# A nanobody against an archaeal Nudix hydrolase protein

The target is a Nudix hydrolase domain-containing protein from a Thermoprotei archaeon.

Target sequence: MTVEERKLVFKGSKISVIVEKISGERGVYEAEIVKHPGAVVILPLKKDKIIMVEQYRPAVEENLLELPAGTLEPGEDPFSCAARELEEETGYKPGKLEILGSFYASPGYSNEKLYAFIAEDLILGERKPEIDEDIRVLEIGEDELLRMIERGEIKDSKTLSTFFLYYMKKMLP

Starting nanobody, numbered sequentially along the chain: EVQLVESGGGLVQAGESLRLSCAASGSPLRYTLVGWYRQPPGKQREGVAAIFPFGFTKYAESVKGRFAISKANAKNTVYLQMNSLRPEDTAVYYCKVFKSSLDYWGQGTQVTVSS

In silico complex, binder last:
Amino acid sequence: MTVEERKLVFKGSKISVIVEKISGERGVYEAEIVKHPGAVVILPLKKDKIIMVEQYRPAVEENLLELPAGTLEPGEDPFSCAARELEEETGYKPGKLEILGSFYASPGYSNEKLYAFIAEDLILGERKPEIDEDIRVLEIGEDELLRMIERGEIKDSKTLSTFFLYYMKKMLP
Amino acid sequence: EVQLVESGGGLVQAGESLRLSCAASGSPLRYTLVGWYRQPPGKQREGVAAIFPFGFTKYAESVKGRFAISKANAKNTVYLQMNSLRPEDTAVYYCKVFKSSLDYWGQGTQVTVSS
Repeated sequence: MTVEERKLVFKGSKISVIVEKISGERGVYEAEIVKHPGAVVILPLKKDKIIMVEQYRPAVEENLLELPAGTLEPGEDPFSCAARELEEETGYKPGKLEILGSFYASPGYSNEKLYAFIAEDLILGERKPEIDEDIRVLEIGEDELLRMIERGEIKDSKTLSTFFLYYMKKMLP
Repeated sequence: EVQLVESGGGLVQAGESLRLSCAASGSPLRYTLVGWYRQPPGKQREGVAAIFPFGFTKYAESVKGRFAISKANAKNTVYLQMNSLRPEDTAVYYCKVFKSSLDYWGQGTQVTVSS
């Protein structure tokens, strides 16, 4: 596979869109690609509760219940981003922060990569949500969250994926 | 507060079967990750089997095909069916419930397999 041509067709505050002309074994085709700086998603544990957020998502026109998450800033490492985003969105600082893994959001058209973390020993800090974030912070029991997942009430893929990674790491015999 | 009581251990001959029970009180197990662990004489505690909230199961390689973990939500109880027992399966068996940053353990039940 060889990239023959690359054209920037949109540049926004968080994403850009490029079109690439790709020469492959079956001929030349175009790919529409969303470029994203990457993101973190954090599973914050507080005793028997998980700290979650509910926010309006314009792309789907719904309020969604999600794990705290945010976009990497230029030059920012994922650990620093996770600690910063957790505090900004929820008001909690992590006393202990560990990576669970990483995954792509939607590799069919986007290079967005998410780094998933578990945060423990939470410490109260300052909440500073961005102007475009209508966020409510909630404490959800783990059994309640699993019940919601079973019923299909959790729609956010990064939340589902992070919770799955958490379980895979937690119980290995 | 979750409390766990294991039962069903005992002395058996190699090749025989036992079924262990872990009865929980204080919290439903329906949406709970539950594991069985064992501590052989003079060794560290090791994982044996786990059952996920949606019925996925995992087993230690040494027990695959011989042990089966299951859950009865109506009885709030998790079971470990142990078939084709070997002397090396001799251990104190514990159940464990995972609750976010909290873990709950039972007090254990002794299984002794004689040759």

All structures and binding outcomes here are computed predictions, not laboratory measurements.

## The CDR3 loop

Problem: Compared with the starting design, does the F98->I mutant have improved predicted binding?

Solution: No, predicted binding declines. The binder's F98 lies against the target's K170 and M171, where a helix gives way to the C-terminal tail. The mutant cannot be placed reliably, so its contacts are unknown. Isoleucine branches close to the backbone, which may suit this spot poorly.

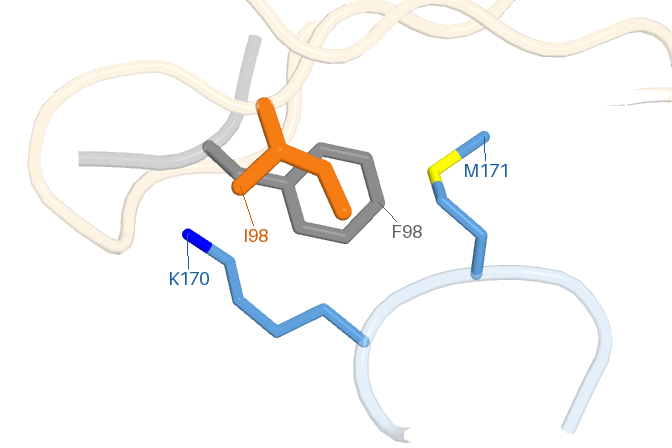
F98->I beside the target's K170 and M171, with the old side chain gray, the new one orange and target residues blue. These views use one predicted model apiece and draw its polar contacts as dashes; a bond that most other predictions lack is treated as absent in the text.

Problem: Would L102->Y hurt how this binder sticks to the target?

Solution: Yes, it is predicted to hurt. L102 rests on the target's loop residue K47, whose long carbon stem can accommodate a nonpolar neighbour. Tyrosine may be too bulky here, though the mutant yields no dependable structure to check.

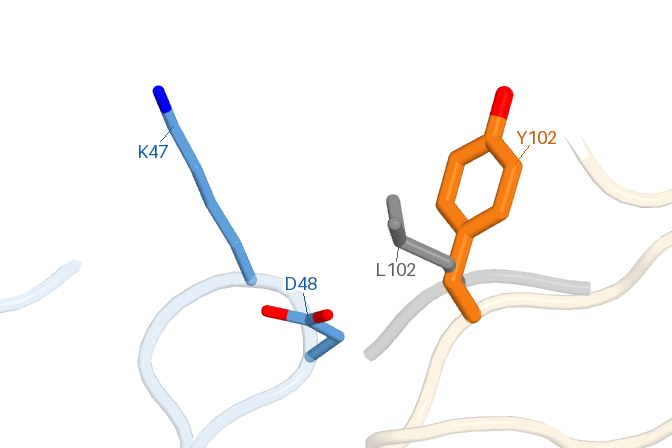
L102->Y, laid onto the earlier design's pose, near the target's K47 and D48.

## CDR1 and CDR2 against the target's helices

Problem: Determine whether L33->F retains, exceeds or falls short of the binding of the current lead, still the starting design.

Solution: It retains the predicted binding, and is not adopted. L33 in CDR1 only grazes the target's Y167, while phenylalanine presses against both Y167 and M171. The binder's F56 and K58 also reach target M168, and F98 reaches Y167. These gains are probably offset by losses: binder Y31 leaves target D143, P53 leaves Y167, and S100 gives up a hydrogen bond to E142.

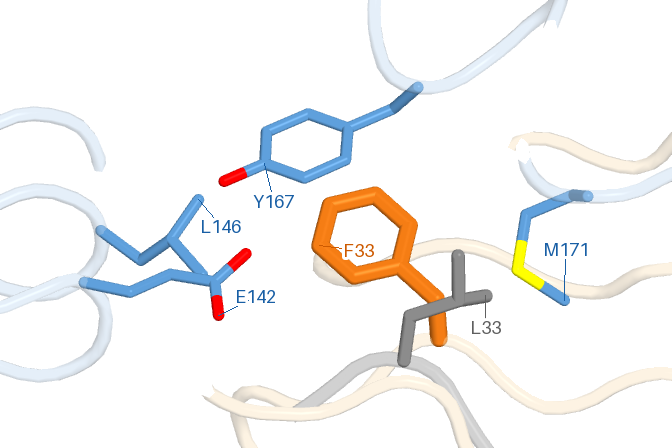
L33->F with the target's E142, L146, Y167 and M171.

Problem: Is binding worse or better with F52->W?

Solution: Worse, by prediction. F52 in CDR2 covers the target's Y167, M168 and M171, a largely hydrophobic patch. Tryptophan suits that chemistry, but the mutant finds no convincing binding position, suggesting too little room for its double ring.

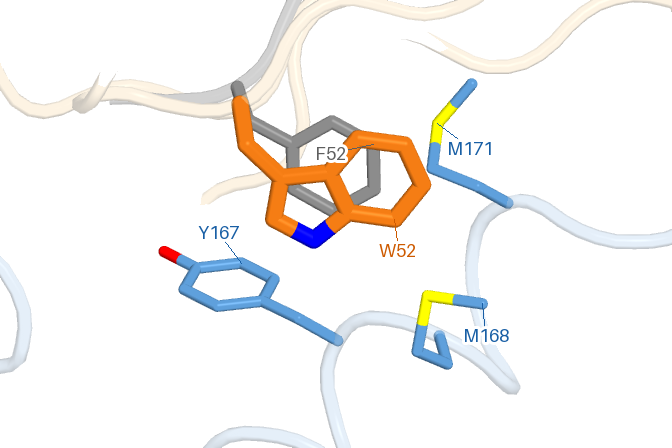
F52->W beside the target's Y167, M168 and M171.

Problem: What is the verdict on F54->Y?

Solution: Unfavourable, with weaker predicted binding. F54 in CDR2 sits on L146, I149 and E150, along one face of a target helix. Tyrosine adds only a hydroxyl, yet the modelled complex becomes uncertain. That polar group may fit poorly beside the leucine and isoleucine.

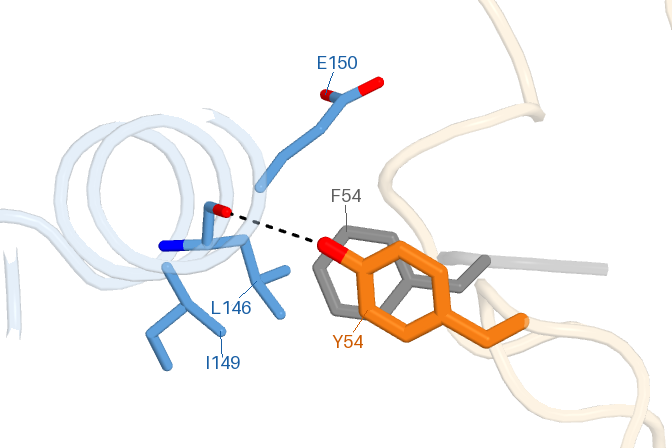
F54->Y beside the target's L146, I149 and E150.

Problem: Does L33->Y improve binding over the current lead?

Solution: No, computed binding declines. The leucine skims the target's Y167, and tyrosine leaves no trustworthy arrangement to inspect. Since phenylalanine is tolerated in this same design, the hydroxyl's extra length or polarity is the likely difficulty.

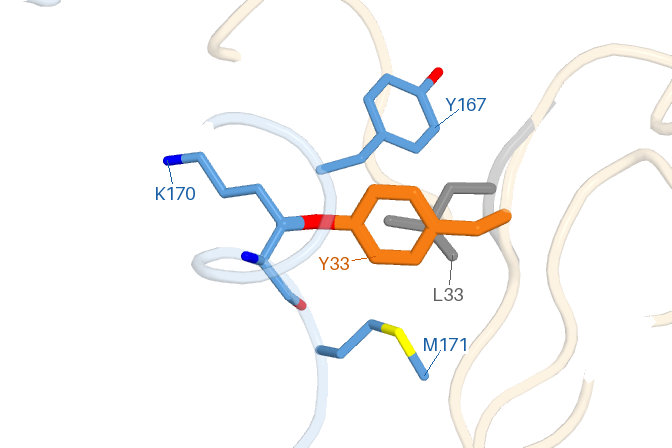
L33->Y near the target's Y167, K170 and M171.

## Across the three loops

Problem: Would S100->G hurt the binder's hold on the target?

Solution: No, it is predicted to help, and this mutant becomes the current lead. S100 in CDR3 touches the target's D48 and hydrogen-bonds to E142 through both side chain and backbone. Glycine keeps only the backbone bond, while the binder's F56 gains contact with target M168. The contacts alone hardly explain the improvement; glycine's small size and flexibility may let the loop settle more comfortably.

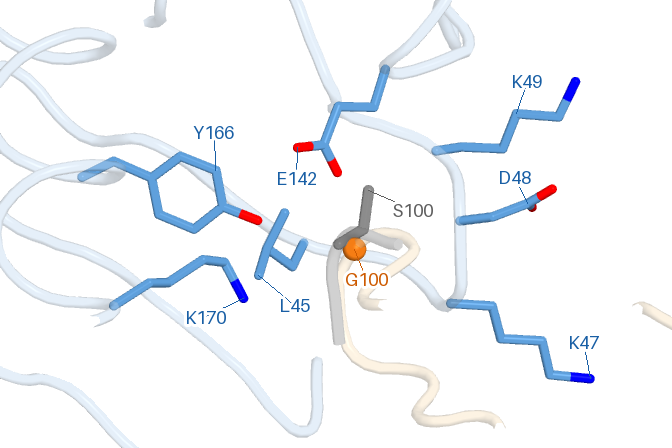
S100->G among the target's L45, K47, D48, K49, E142, Y166 and K170.

Problem: Determine whether F52->A retains, exceeds or falls short of the current lead's binding.

Solution: It exceeds it in the prediction, and is carried forward with G100. In the lead going in, F52 contacts only the target's Y167. Alanine touches M171 instead, and the binder's F56 gains the target's F164. Together with the tryptophan result, this suggests that bulk at position 52 keeps the surrounding surfaces from closing up.

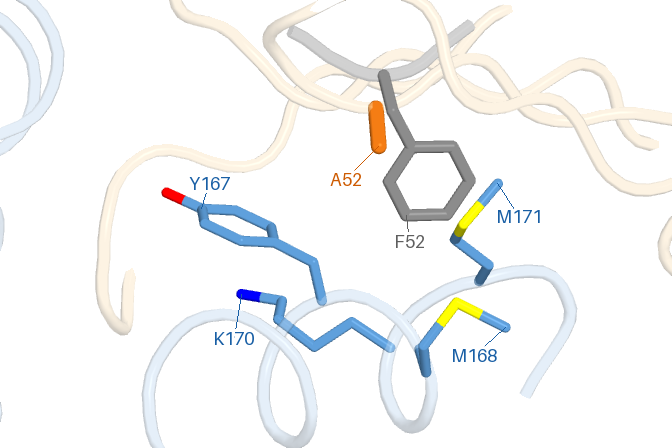
F52->A with the target's Y167, M168, K170 and M171.

Problem: Is binding worse or better with P28->N?

Solution: Neither; predicted binding is essentially unchanged, and proline stays. P28 in CDR1 just brushes the target's D143, and asparagine finds no lasting partner. The position appears to lie at the rim of the interface.

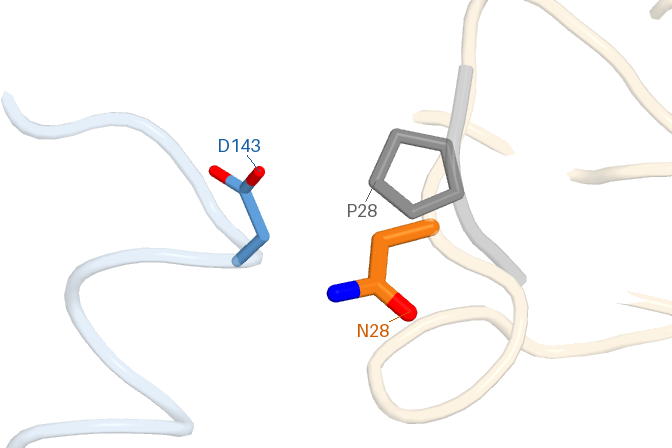
P28->N near the target's D143.

Problem: What is the verdict on L33->S + A50->R + G100->A?

Solution: Very unfavourable, with much weaker predicted binding. In the current lead, L33 now nestles against the target's Y167, K170 and M171. A50 in CDR2 also meets M171, and the backbone of G100 hydrogen-bonds to E142 and K170.

The mutant has no reliable bound structure. Serine removes hydrophobic surface, arginine brings bulk and charge to a close nonpolar contact, and alanine restricts the glycine backbone. Any of these could be responsible.

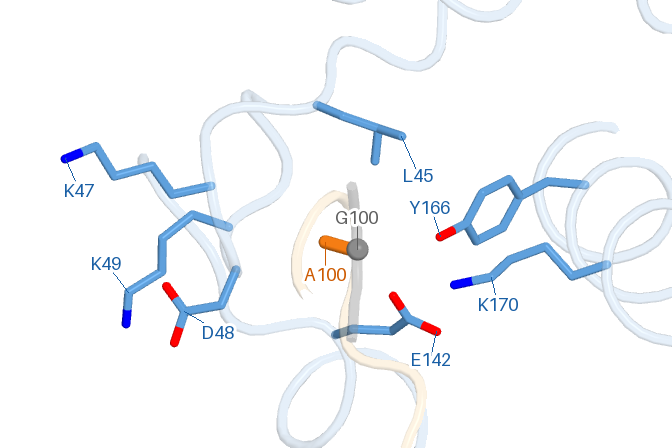
G100->A among the target's L45, K47, D48, K49, E142, Y166 and K170.

Problem: Compared with the current lead, does R30->K + F98->L + S101->G improve binding?

Solution: Yes, predicted binding improves, and all three edits enter the current lead. In CDR1, K30 preserves the salt bridge that R30 makes with the target's E150. In CDR3, F98 touches only target K170, whereas L98 reaches Y166 too.

S101 contacts the target's L45 and hydrogen-bonds to the K47 backbone; glycine gives this up for glancing contact with L45, E120 and Y166. The binder also loses G100's bond to K170 and L102's contact with K47. CDR3 may be trading its hold on the K47 loop for a better fit against the helix, but no single edit can be credited.

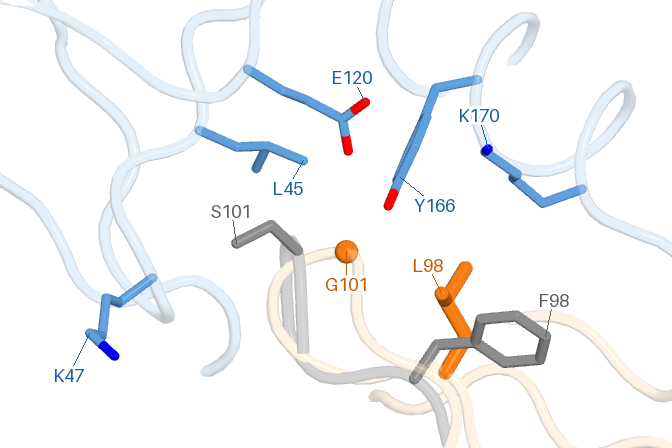
S101->G and F98->L with the target's L45, K47, E120, Y166 and K170.

## The CDR1 loop

Problem: Would Y31->G hurt how the binder sticks?

Solution: Yes, it is predicted to hurt badly. Y31 stretches across the target's helical residues D143, L146, R147 and E150, and hydrogen-bonds to E150. Glycine keeps none of this. The binder's L98 also loses target Y166, while framework residue Y37 picks up P173. Tyrosine probably serves as an anchor, its ring covering the helix and its hydroxyl suiting the acidic neighbour.

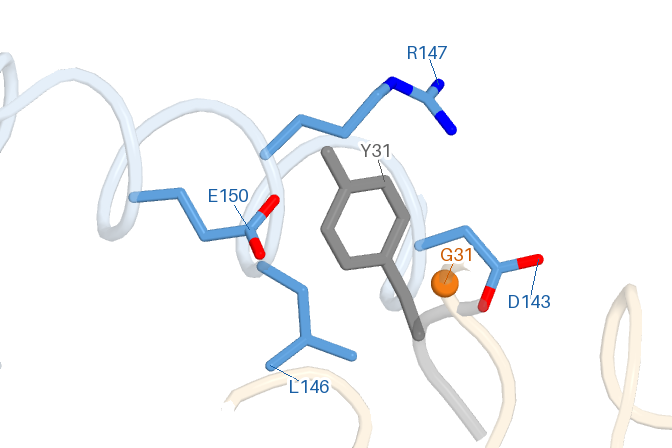
Y31->G beside the target's D143, L146, R147 and E150.

Problem: Determine whether L33->F, now made in the current lead, retains, exceeds or falls short of that design's binding.

Solution: It falls far short in the prediction. Leucine already contacts the target's Y167, K170 and M171, and with phenylalanine no credible complex emerges. The same edit is neutral in the starting design, where leucine hardly reaches the target. The intervening edits have probably closed the space that the ring could use.

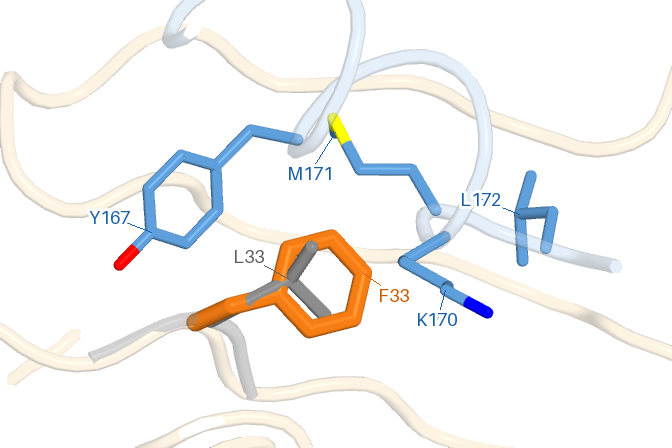
L33->F near the target's Y167, K170, M171 and L172.

Problem: Is binding worse or better with P28->G?

Solution: Neither; computed binding stays level, and the edit is not kept. Proline's faint contact with the target's D143 disappears, as it does with asparagine. Even exchanging a rigid residue for a flexible one seems to matter little here.

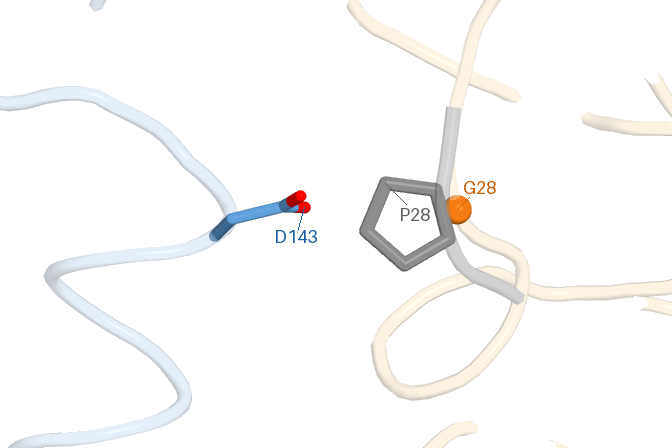
P28->G near the target's D143.

## CDR2 and the edges of the interface

Problem: What is the verdict on F54->Q?

Solution: Unfavourable, with weaker modelled binding. Phenylalanine covers the target's L146, I149 and E150. Glutamine leaves them and only skims F163, F164 and Y167. As with tyrosine, a polar group seems a poor match for this mostly hydrophobic site.

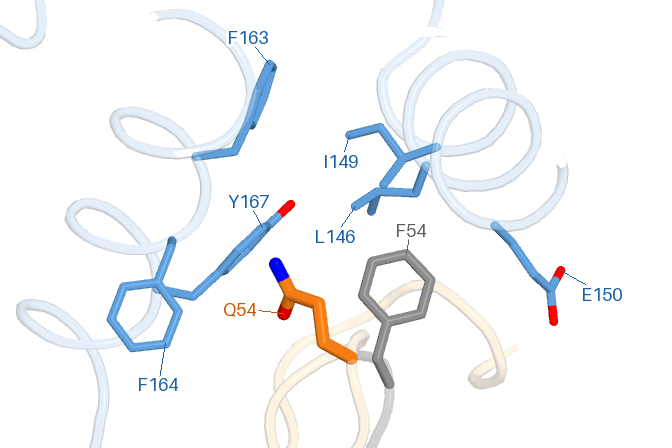
F54->Q with the target's L146, I149, E150, F163, F164 and Y167.

Problem: Does A52->R improve on the current lead's binding?

Solution: No, predicted binding declines sharply. Alanine tucks against the target's M171, while the arginine mutant cannot be positioned with any certainty. A long, charged side chain probably crowds this hydrophobic patch, consistent with alanine outperforming phenylalanine, and phenylalanine outperforming tryptophan.

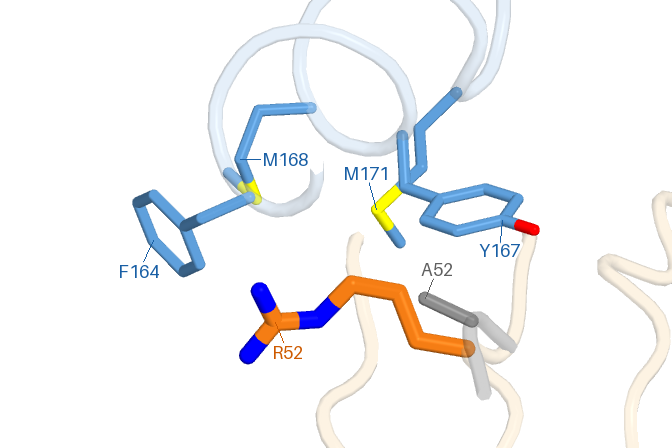
A52->R, laid onto the earlier design's pose, near the target's F164, Y167, M168 and M171.

Problem: Would P28->H + F54->W + L98->I hurt binding?

Solution: Yes, a large loss is predicted. H28 lacks proline's light touch on the target's D143. W54 keeps L146 but loses I149 and E150, and I98 keeps K170 but loses Y166. Elsewhere, binder Y31 no longer lies against target E150, Y37 leaves L172, and K99 loses its salt bridge with D143.

New hydrogen bonds from binder K58, G100 and G101 to target M171, Y166 and K47, respectively, do not appear to compensate. The edits cannot be separated, but positions 54 and 98 are the likelier culprits, since earlier single edits there weaken predicted binding and those at 28 do not.

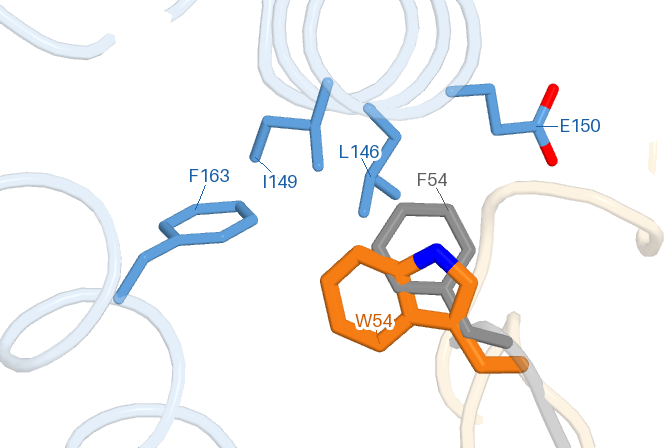
F54->W with the target's L146, I149, E150 and F163.

Problem: Determine whether S27->G retains, exceeds or falls short of the current lead's binding.

Solution: It retains the predicted binding, and the lead stays as it is. S27 in CDR1 makes only marginal contact with the target's D143, and glycine makes no persistent contact. The binder's Y37 also loses target L172, at no evident cost. Like position 28, this site seems peripheral.

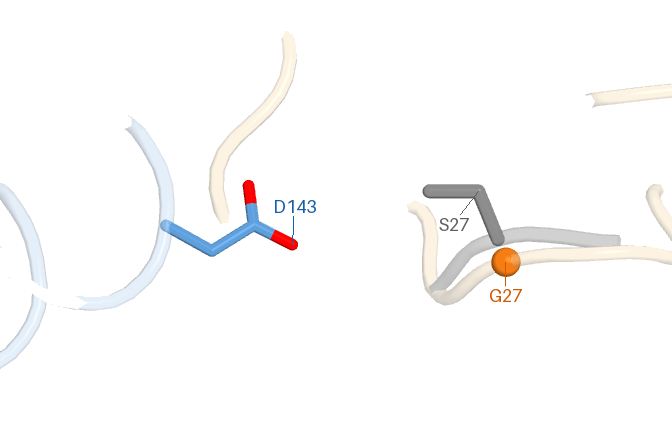
S27->G near the target's D143.

## The whole interface

The best design carries R30->K + F52->A + F98->L + S100->G + S101->G. Its predicted binding is far better than the starting design's, and its interface is modelled with confidence.

Final sequence: EVQLVESGGGLVQAGESLRLSCAASGSPLKYTLVGWYRQPPGKQREGVAAIAPFGFTKYAESVKGRFAISKANAKNTVYLQMNSLRPEDTAVYYCKVLKGGLDYWGQGTQVTVSS

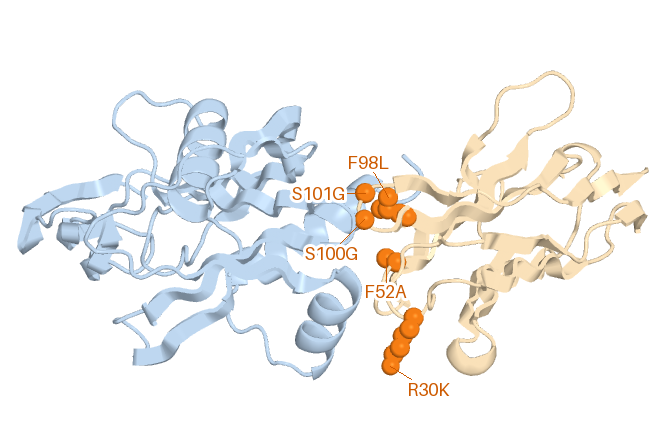
The whole final complex, with the target pale blue, the binder pale orange and side chains that differ from the start as orange spheres.

Along the target helix from E142 to E150, the predictions favor tyrosine at binder position 31 and phenylalanine at 54, with P53 alongside on L146 and Y167. Positive side chains meet the acids, K30 pairing with E150 and K99 with D143, while the backbone of G100 bonds to E142.

Across the target's F164 to L172, they favor hydrophobic side chains of modest size: leucine at 33, alanine at 52 and, with less direct evidence, alanine at 50 and leucine at 98. The binder's Y37, F56 and K58 complete this surface. In CDR3, glycine is favored at 100, while glycine at 101 has support only in combination. Positions 27 and 28 appear to contribute little.

The predictions argue against removing the side chain of Y31, adding polar groups at 54, or placing bulky residues at 52, isoleucine at 98 or tyrosine at 102. They also discourage aromatic rings at 33, especially once leucine sits snugly against the target's Y167, K170 and M171.